The binder covered a mostly helical surface of dephospho-CoA kinase from Synechococcales, where hydrophobic patches lie among charged side chains and adjoining loops. All structures described here were computer models of the two proteins together, and the binding outcomes were predicted from them rather than measured.

Target sequence: MSPSARWNSQQRRIGLTGGIATGKSSVGRYLAALGLPVLDADRFAHEALAPGSKGEAAVLKRYGPRVAAPSDSTIEGSKNNSGINRKALGSIVFNAPDELLWLEQLIHPYVRARFDEALVGLNDEPTVVLMIPLLFEANLTGLCSEVWVVHCQPQQQIERIQKRDGLNEAAAKARIDAQWPIAQKQELADQLIDNSGDAGRWDEQIQRLLDTPTGLQTSEELGENP

Starting minibinder, 79 residues: MKFMRKSFDLIRELIIQQKAGEITKEEVLVDYDELAKELFQGLVKKNEDNGIDDVDLFNTEFFLILFVLTEFRMAIDSN

The predicted pose of the binder on its target:
Amino acid sequence: MSPSARWNSQQRRIGLTGGIATGKSSVGRYLAALGLPVLDADRFAHEALAPGSKGEAAVLKRYGPRVAAPSDSTIEGSKNNSGINRKALGSIVFNAPDELLWLEQLIHPYVRARFDEALVGLNDEPTVVLMIPLLFEANLTGLCSEVWVVHCQPQQQIERIQKRDGLNEAAAKARIDAQWPIAQKQELADQLIDNSGDAGRWDEQIQRLLDTPTGLQTSEELGENP
Amino acid sequence: MKFMRKSFDLIRELIIQQKAGEITKEEVLVDYDELAKELFQGLVKKNEDNGIDDVDLFNTEFFLILFVLTEFRMAIDSN
Repeated sequence: MSPSARWNSQQRRIGLTGGIATGKSSVGRYLAALGLPVLDADRFAHEALAPGSKGEAAVLKRYGPRVAAPSDSTIEGSKNNSGINRKALGSIVFNAPDELLWLEQLIHPYVRARFDEALVGLNDEPTVVLMIPLLFEANLTGLCSEVWVVHCQPQQQIERIQKRDGLNEAAAKARIDAQWPIAQKQELADQLIDNSGDAGRWDEQIQRLLDTPTGLQTSEELGENP
Repeated sequence: MKFMRKSFDLIRELIIQQKAGEITKEEVLVDYDELAKELFQGLVKKNEDNGIDDVDLFNTEFFLILFVLTEFRMAIDSN
């Protein structure tokens, strides 16, 4: 268990995570269909350098057209891709520490501000779902009152990555290996959602978990519930 | 992509040592900058070794690296 403090006020904040392609988005959509607000930090991060964004403008102003995305790089199904060539940008910033710092300082406050603004708009909600990339890997569990880990069979995970991202098996395995092992995440989770079978198998588990909050000790000590 | 997990784990270890007072922020940042460079080089090499240049995949993994690094920088700054 990480020694990081968990979110401990009245609002239930369910951190929803899992390994790549374990199906956490399907679980998130199910929770949204039940009427729960679901915040996906991945969306805010992609927005940071999206075409027309302040981040895109700042990057292009600093580095010029050499980091602009080629027009033909957006041909296939890659709608709303950044106008930034990330390989070109990476070649500059990862070889110059001051430039990496500049880019980090550009991106991180935007993502955090967007996330925090969304949470302010949800202050009156008794329960919110937070989908945060690499929740454990980036040590962000303190934003959540409880953490749910979605998992599936390892072979299913590989197959789903291959279909979703058009990768060969070795590349799919490499993406899995870039994250903490799922078993390590399972040890740290407050709840496990098994997405190895049909989607219907976890819906009853989710209903029960929503009825039984975890990690809100301060609210219960004060005698009221969210 | 073992290089990514290895580099992330090494950075976490540096942050723990910094929090314990065993190394300074400046010492952490020297190694952080080198590990960040290795992460990017590994991403580029992986993309080239696969023989298929998938811009969407590279962009996703680039953002993943960058996002995690920005959270690590915040931890380094807050120690």

Binder helix 3 supplied most of the starting interface. Its F62 lay against target R86, L89, G90 and F94, while its E71 and R73 formed salt bridges with target R112 and E104, respectively. From helix 2, binder A36, K37 and F40 also gathered around target F94. Each trial made one edit to the incumbent, meaning the best binder so far.

F58Y, in helix 3, was predicted to weaken binding. The phenylalanine had rested against target K87, but the tyrosine variant could not be placed reliably. The added hydroxyl may have been awkward to accommodate, although there were no dependable contacts to support that idea. The starting design remained the incumbent.

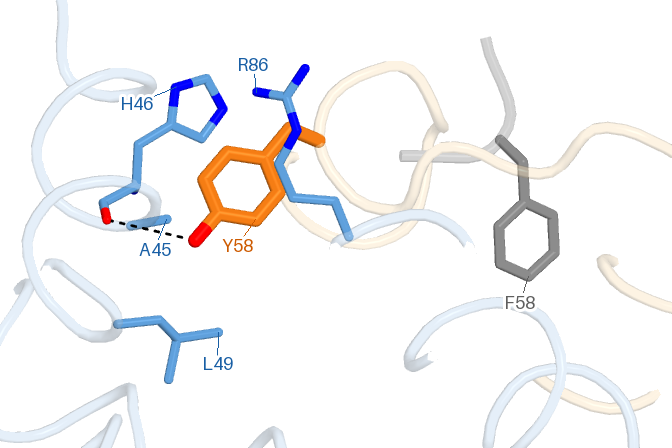
F58Y near target A45, H46, L49 and R86, with the old binder laid onto the new pose, the old side chain gray, the new one orange and target residues blue. Dashes in these pictures mark polar contacts in a single prediction; the discussion ignores those that don't recur across predictions.

T60R gave higher predicted affinity and was carried forward. The helix 3 threonine had no consistent partner, whereas arginine reached target H46 and formed a salt bridge with target D42, despite approaching the positive charge of target K24. The longer side chain probably helped by spanning a gap that threonine could not.

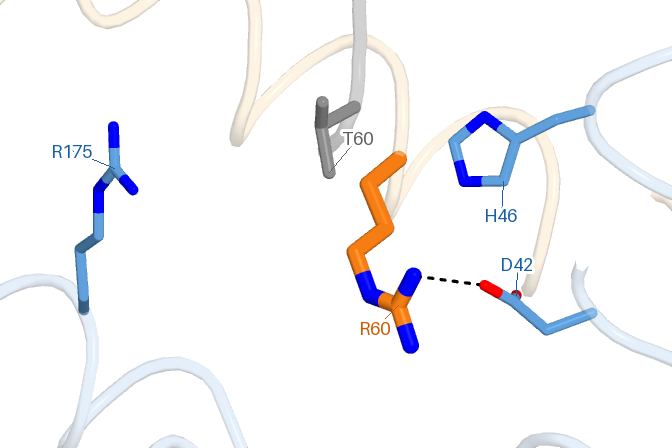
T60R with target D42, H46 and R175.

F62S was computed to be strongly unfavorable and was dropped. In the incumbent, this helix 3 ring covered target R86, G90 and F94; with serine, the model found no convincing arrangement of the complex. A small polar group cannot replace that much nonpolar surface, which suggests that the ring served as an anchor.

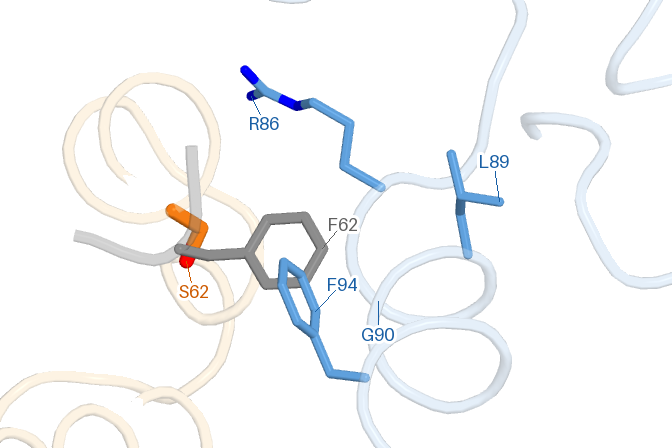
F62S beside target R86, L89, G90 and F94.

I65L lowered predicted affinity, so isoleucine stayed. This helix 3 residue had only grazed target F94, and leucine made fuller contact with it. Other contacts appeared as well, but binder L64 lost its packing against target L134. The change in branching may have shifted how the helix sat, though the contacts did not clearly explain the result.

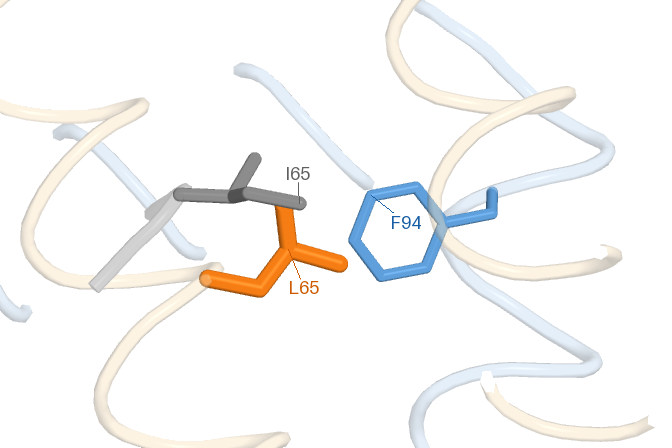
I65L next to target F94.

K46Y was predicted to strengthen binding greatly, and this variant became the incumbent. The lysine, in helix 2, had made no lasting contact, while tyrosine settled against target A174. Nearby, binder M1 gained contact with target R175, and binder R5 formed hydrogen bonds to the backbone of target D177 and A178. A flat ring suits the exposed methyl group of an alanine, and it may also have helped seat the binder's N-terminal end.

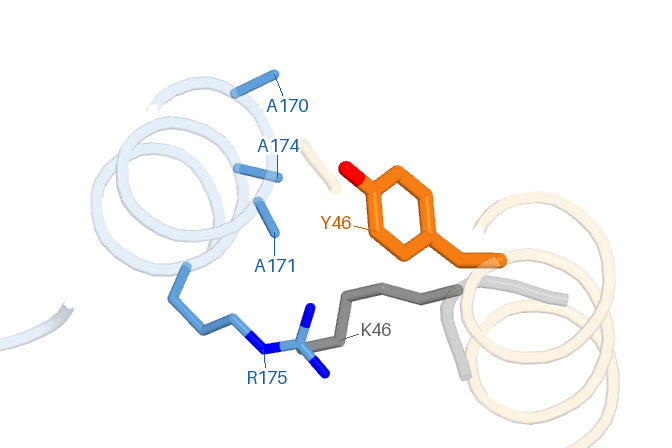
K46Y with target A170, A171, A174 and R175, the old binder superimposed on the new pose.

M1W was computed to be unfavorable and was not kept. At the binder's N-terminus, tryptophan retained methionine's contacts with target A174 and R175 and added A178. However, binder R5 lost its hydrogen bonds to the backbone of target D177, A178 and Q179. The bulky indole plausibly gained its packing at the expense of the neighboring helix's fit.

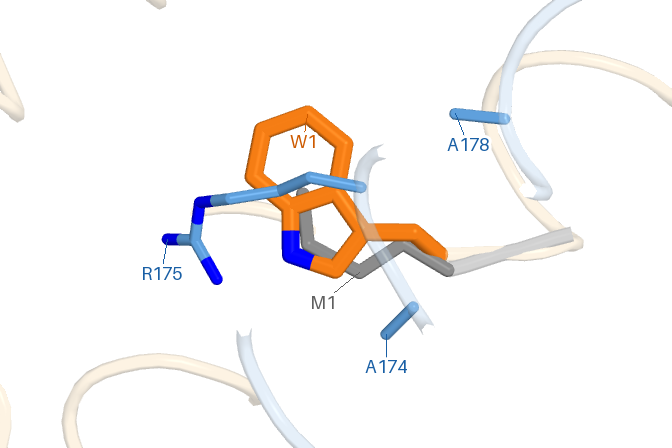
M1W alongside target A174, R175 and A178.

F63D raised predicted affinity and joined T60R + K46Y in the incumbent. The helix 3 phenylalanine had leaned on target L49 and R86. Aspartate instead made a salt bridge with R86 and a hydrogen bond to target H46, and binder L64 also came against that histidine. A carboxylate seems to have matched this polar, basic spot better than an aromatic ring did.

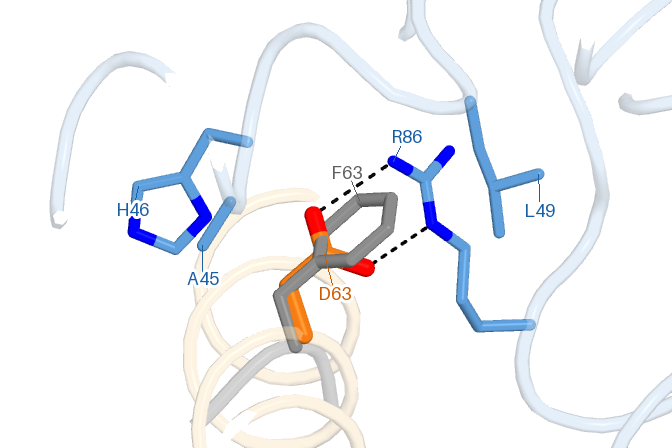
F63D among target A45, H46, L49 and R86.

R5V left predicted affinity about the same, and the incumbent stood. Valine preserved this helix 1 position's packing against target Q179 and W180 but lost its hydrogen bonds to the target backbone. Binder Y46 meanwhile picked up target A171 and R175, which may have offset the loss. Those hydrogen bonds alone were therefore unlikely to explain the M1W result.

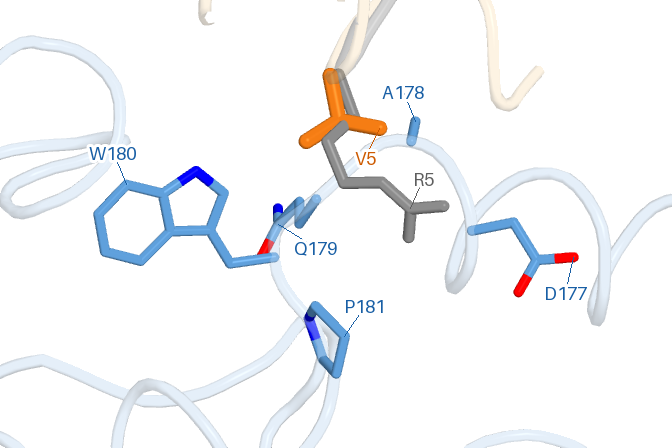
R5V with target D177, A178, Q179, W180 and P181.

F67L was computed to be roughly neutral and was set aside. From helix 3, phenylalanine had reached a hydrophobic patch made of target A45, V111, I132, P133 and L140. Leucine gave up I132 and L140 but held the rest, so partial coverage by a nonpolar side chain apparently sufficed.

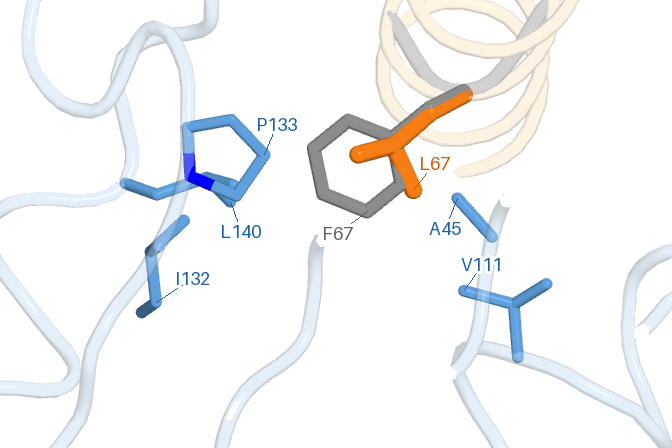
F67L amid target A45, V111, I132, P133 and L140.

A36L made little difference to predicted binding, and alanine was retained. Both side chains touched target F94 from helix 2. Binder N59 gained a hydrogen bond to the backbone of target R86, while binder K37 lost one to target N95. The extra bulk itself found no new partner.

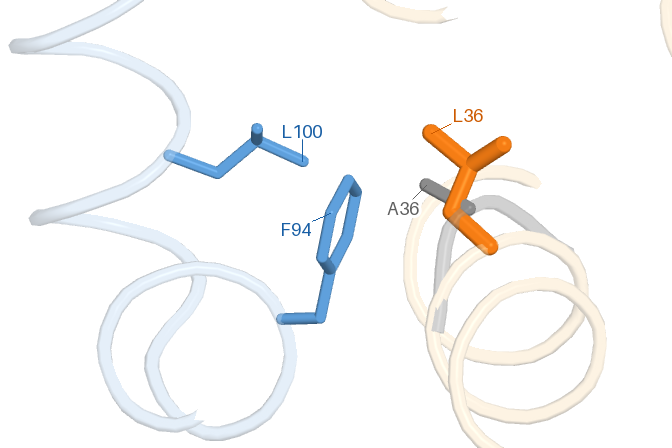
A36L near target F94 and L100.

With D9F, predicted affinity was essentially unchanged, as was the incumbent. The helix 1 aspartate had accepted a hydrogen bond from target W180, whereas phenylalanine found no stable contact. That bond probably contributed little, and placing a ring near the tryptophan did not produce stacking.

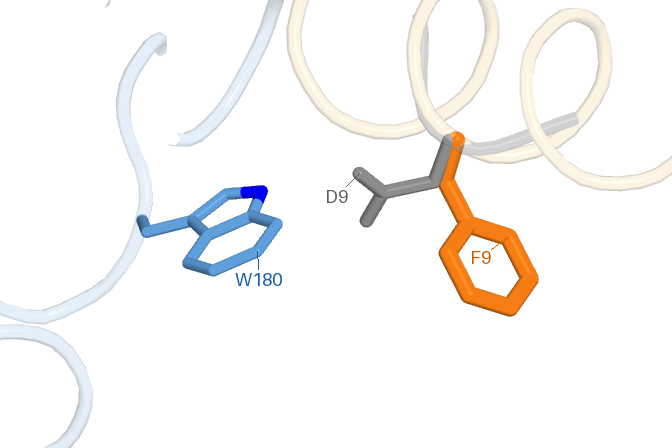
D9F and target W180.

F67M was predicted neither to strengthen nor to weaken binding, and it was not adopted. Methionine kept only target A45 and P133 from the patch that phenylalanine had covered. Together with the leucine variant, this suggested a site tolerant of different hydrophobic shapes.

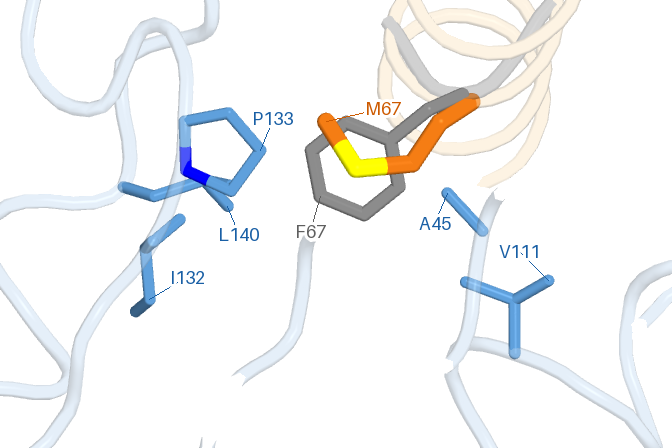
F67M with target A45, V111, I132, P133 and L140.

E61D came out about level in computed affinity, so glutamate stayed. Both acids formed a salt bridge from helix 3 to target R175. The long, flexible arginine could presumably adjust to a partner one methylene shorter.

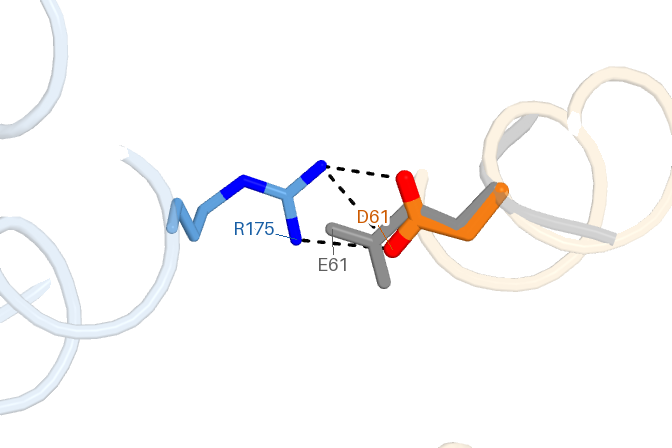
E61D beside target R175.

R60H had no appreciable effect on predicted binding and was not carried forward. In this incumbent, the arginine lay against target H46 and paired with target D165, close to the like charge of target R164. Histidine lost both the attraction and the repulsion, but stayed against H46 and hydrogen bonded to it. These changes may have roughly canceled.

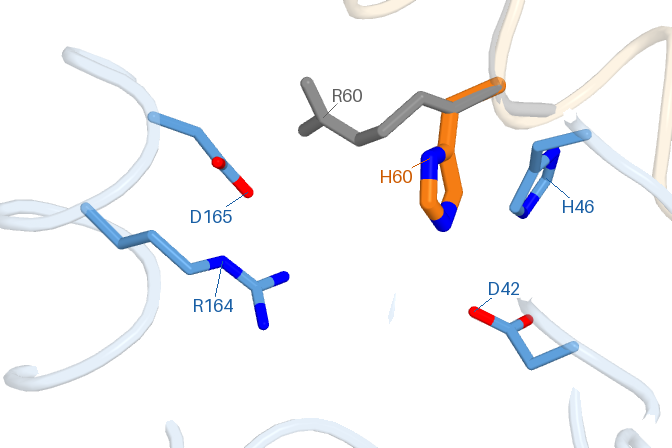
R60H near target D42, H46, R164 and D165.

R60Q also matched the incumbent in predicted affinity without replacing it. Glutamine kept the packing against target H46 and made no salt bridge. Since arginine, histidine and glutamine all reached H46 and threonine did not, reach looked like a better explanation than charge for the earlier gain at this position.

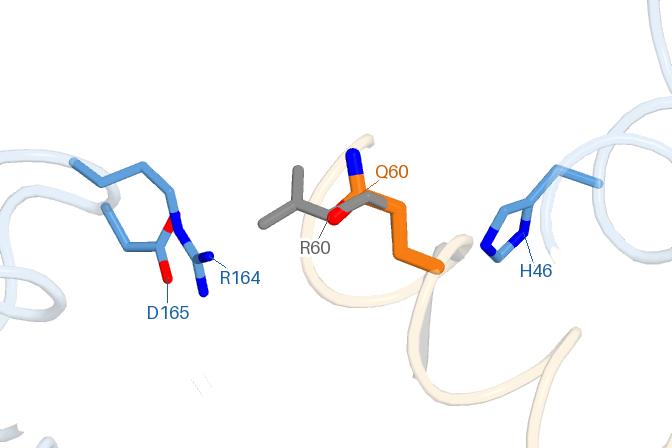
R60Q with target H46, R164 and D165.

V68A was close to neutral for computed binding, and valine remained. In helix 3, valine had contacted target L134 and A138, while alanine merely brushed L134. Binder F8 came into contact with that leucine, possibly making up for the missing methyl groups.

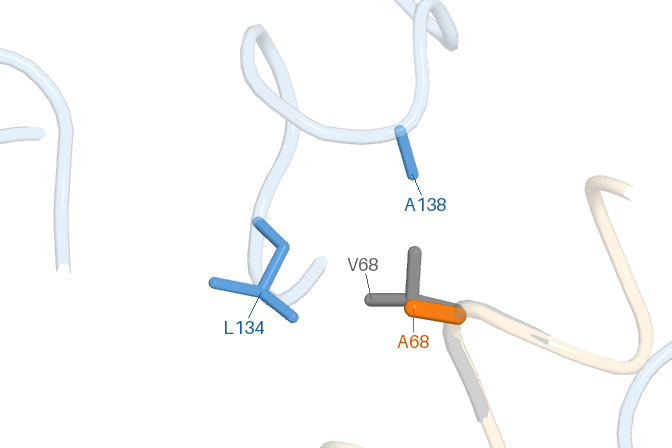
V68A next to target L134 and A138.

The best design overall was T60R + K46Y + F63D, which had a confidently modeled interface and much higher predicted affinity than the start.

Its sequence: MKFMRKSFDLIRELIIQQKAGEITKEEVLVDYDELAKELFQGLVKYNEDNGIDDVDLFNREFDLILFVLTEFRMAIDSN

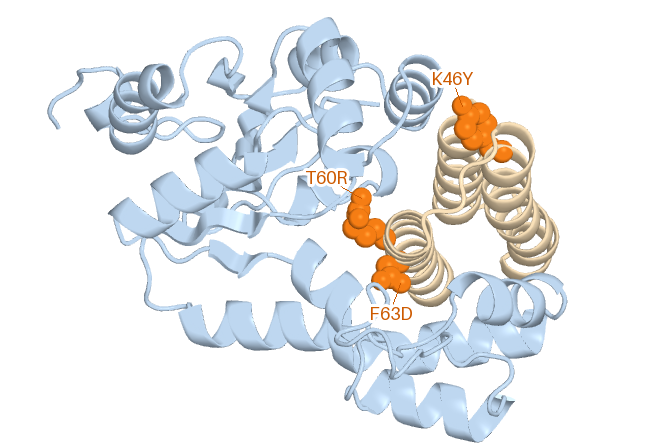
The whole final complex, with the target pale blue, the binder pale orange and the side chains changed by T60R + K46Y + F63D as orange spheres.

For this target, the predictions favored a hydrophobic face on binder helix 3, with aromatic F62 against target G90 and F94, supported by binder F40, L66 and F67. Next to it, they favored an acid at binder position 63 for target H46 and R86, and a polar side chain at 60 long enough to reach that histidine. Tyrosine at binder position 46, against target A174, brought the largest predicted gain. Binder E48, E71 and R73 formed salt bridges in the model but were never varied.

The predictions tolerated other hydrophobic residues at binder position 67, either acid at 61, and the substitutions tried at 5, 9, 36 and 68. They argued most strongly against serine at 62, and also against tyrosine at 58, leucine at 65 and tryptophan at 1, even though those last two side chains made more contact with the target.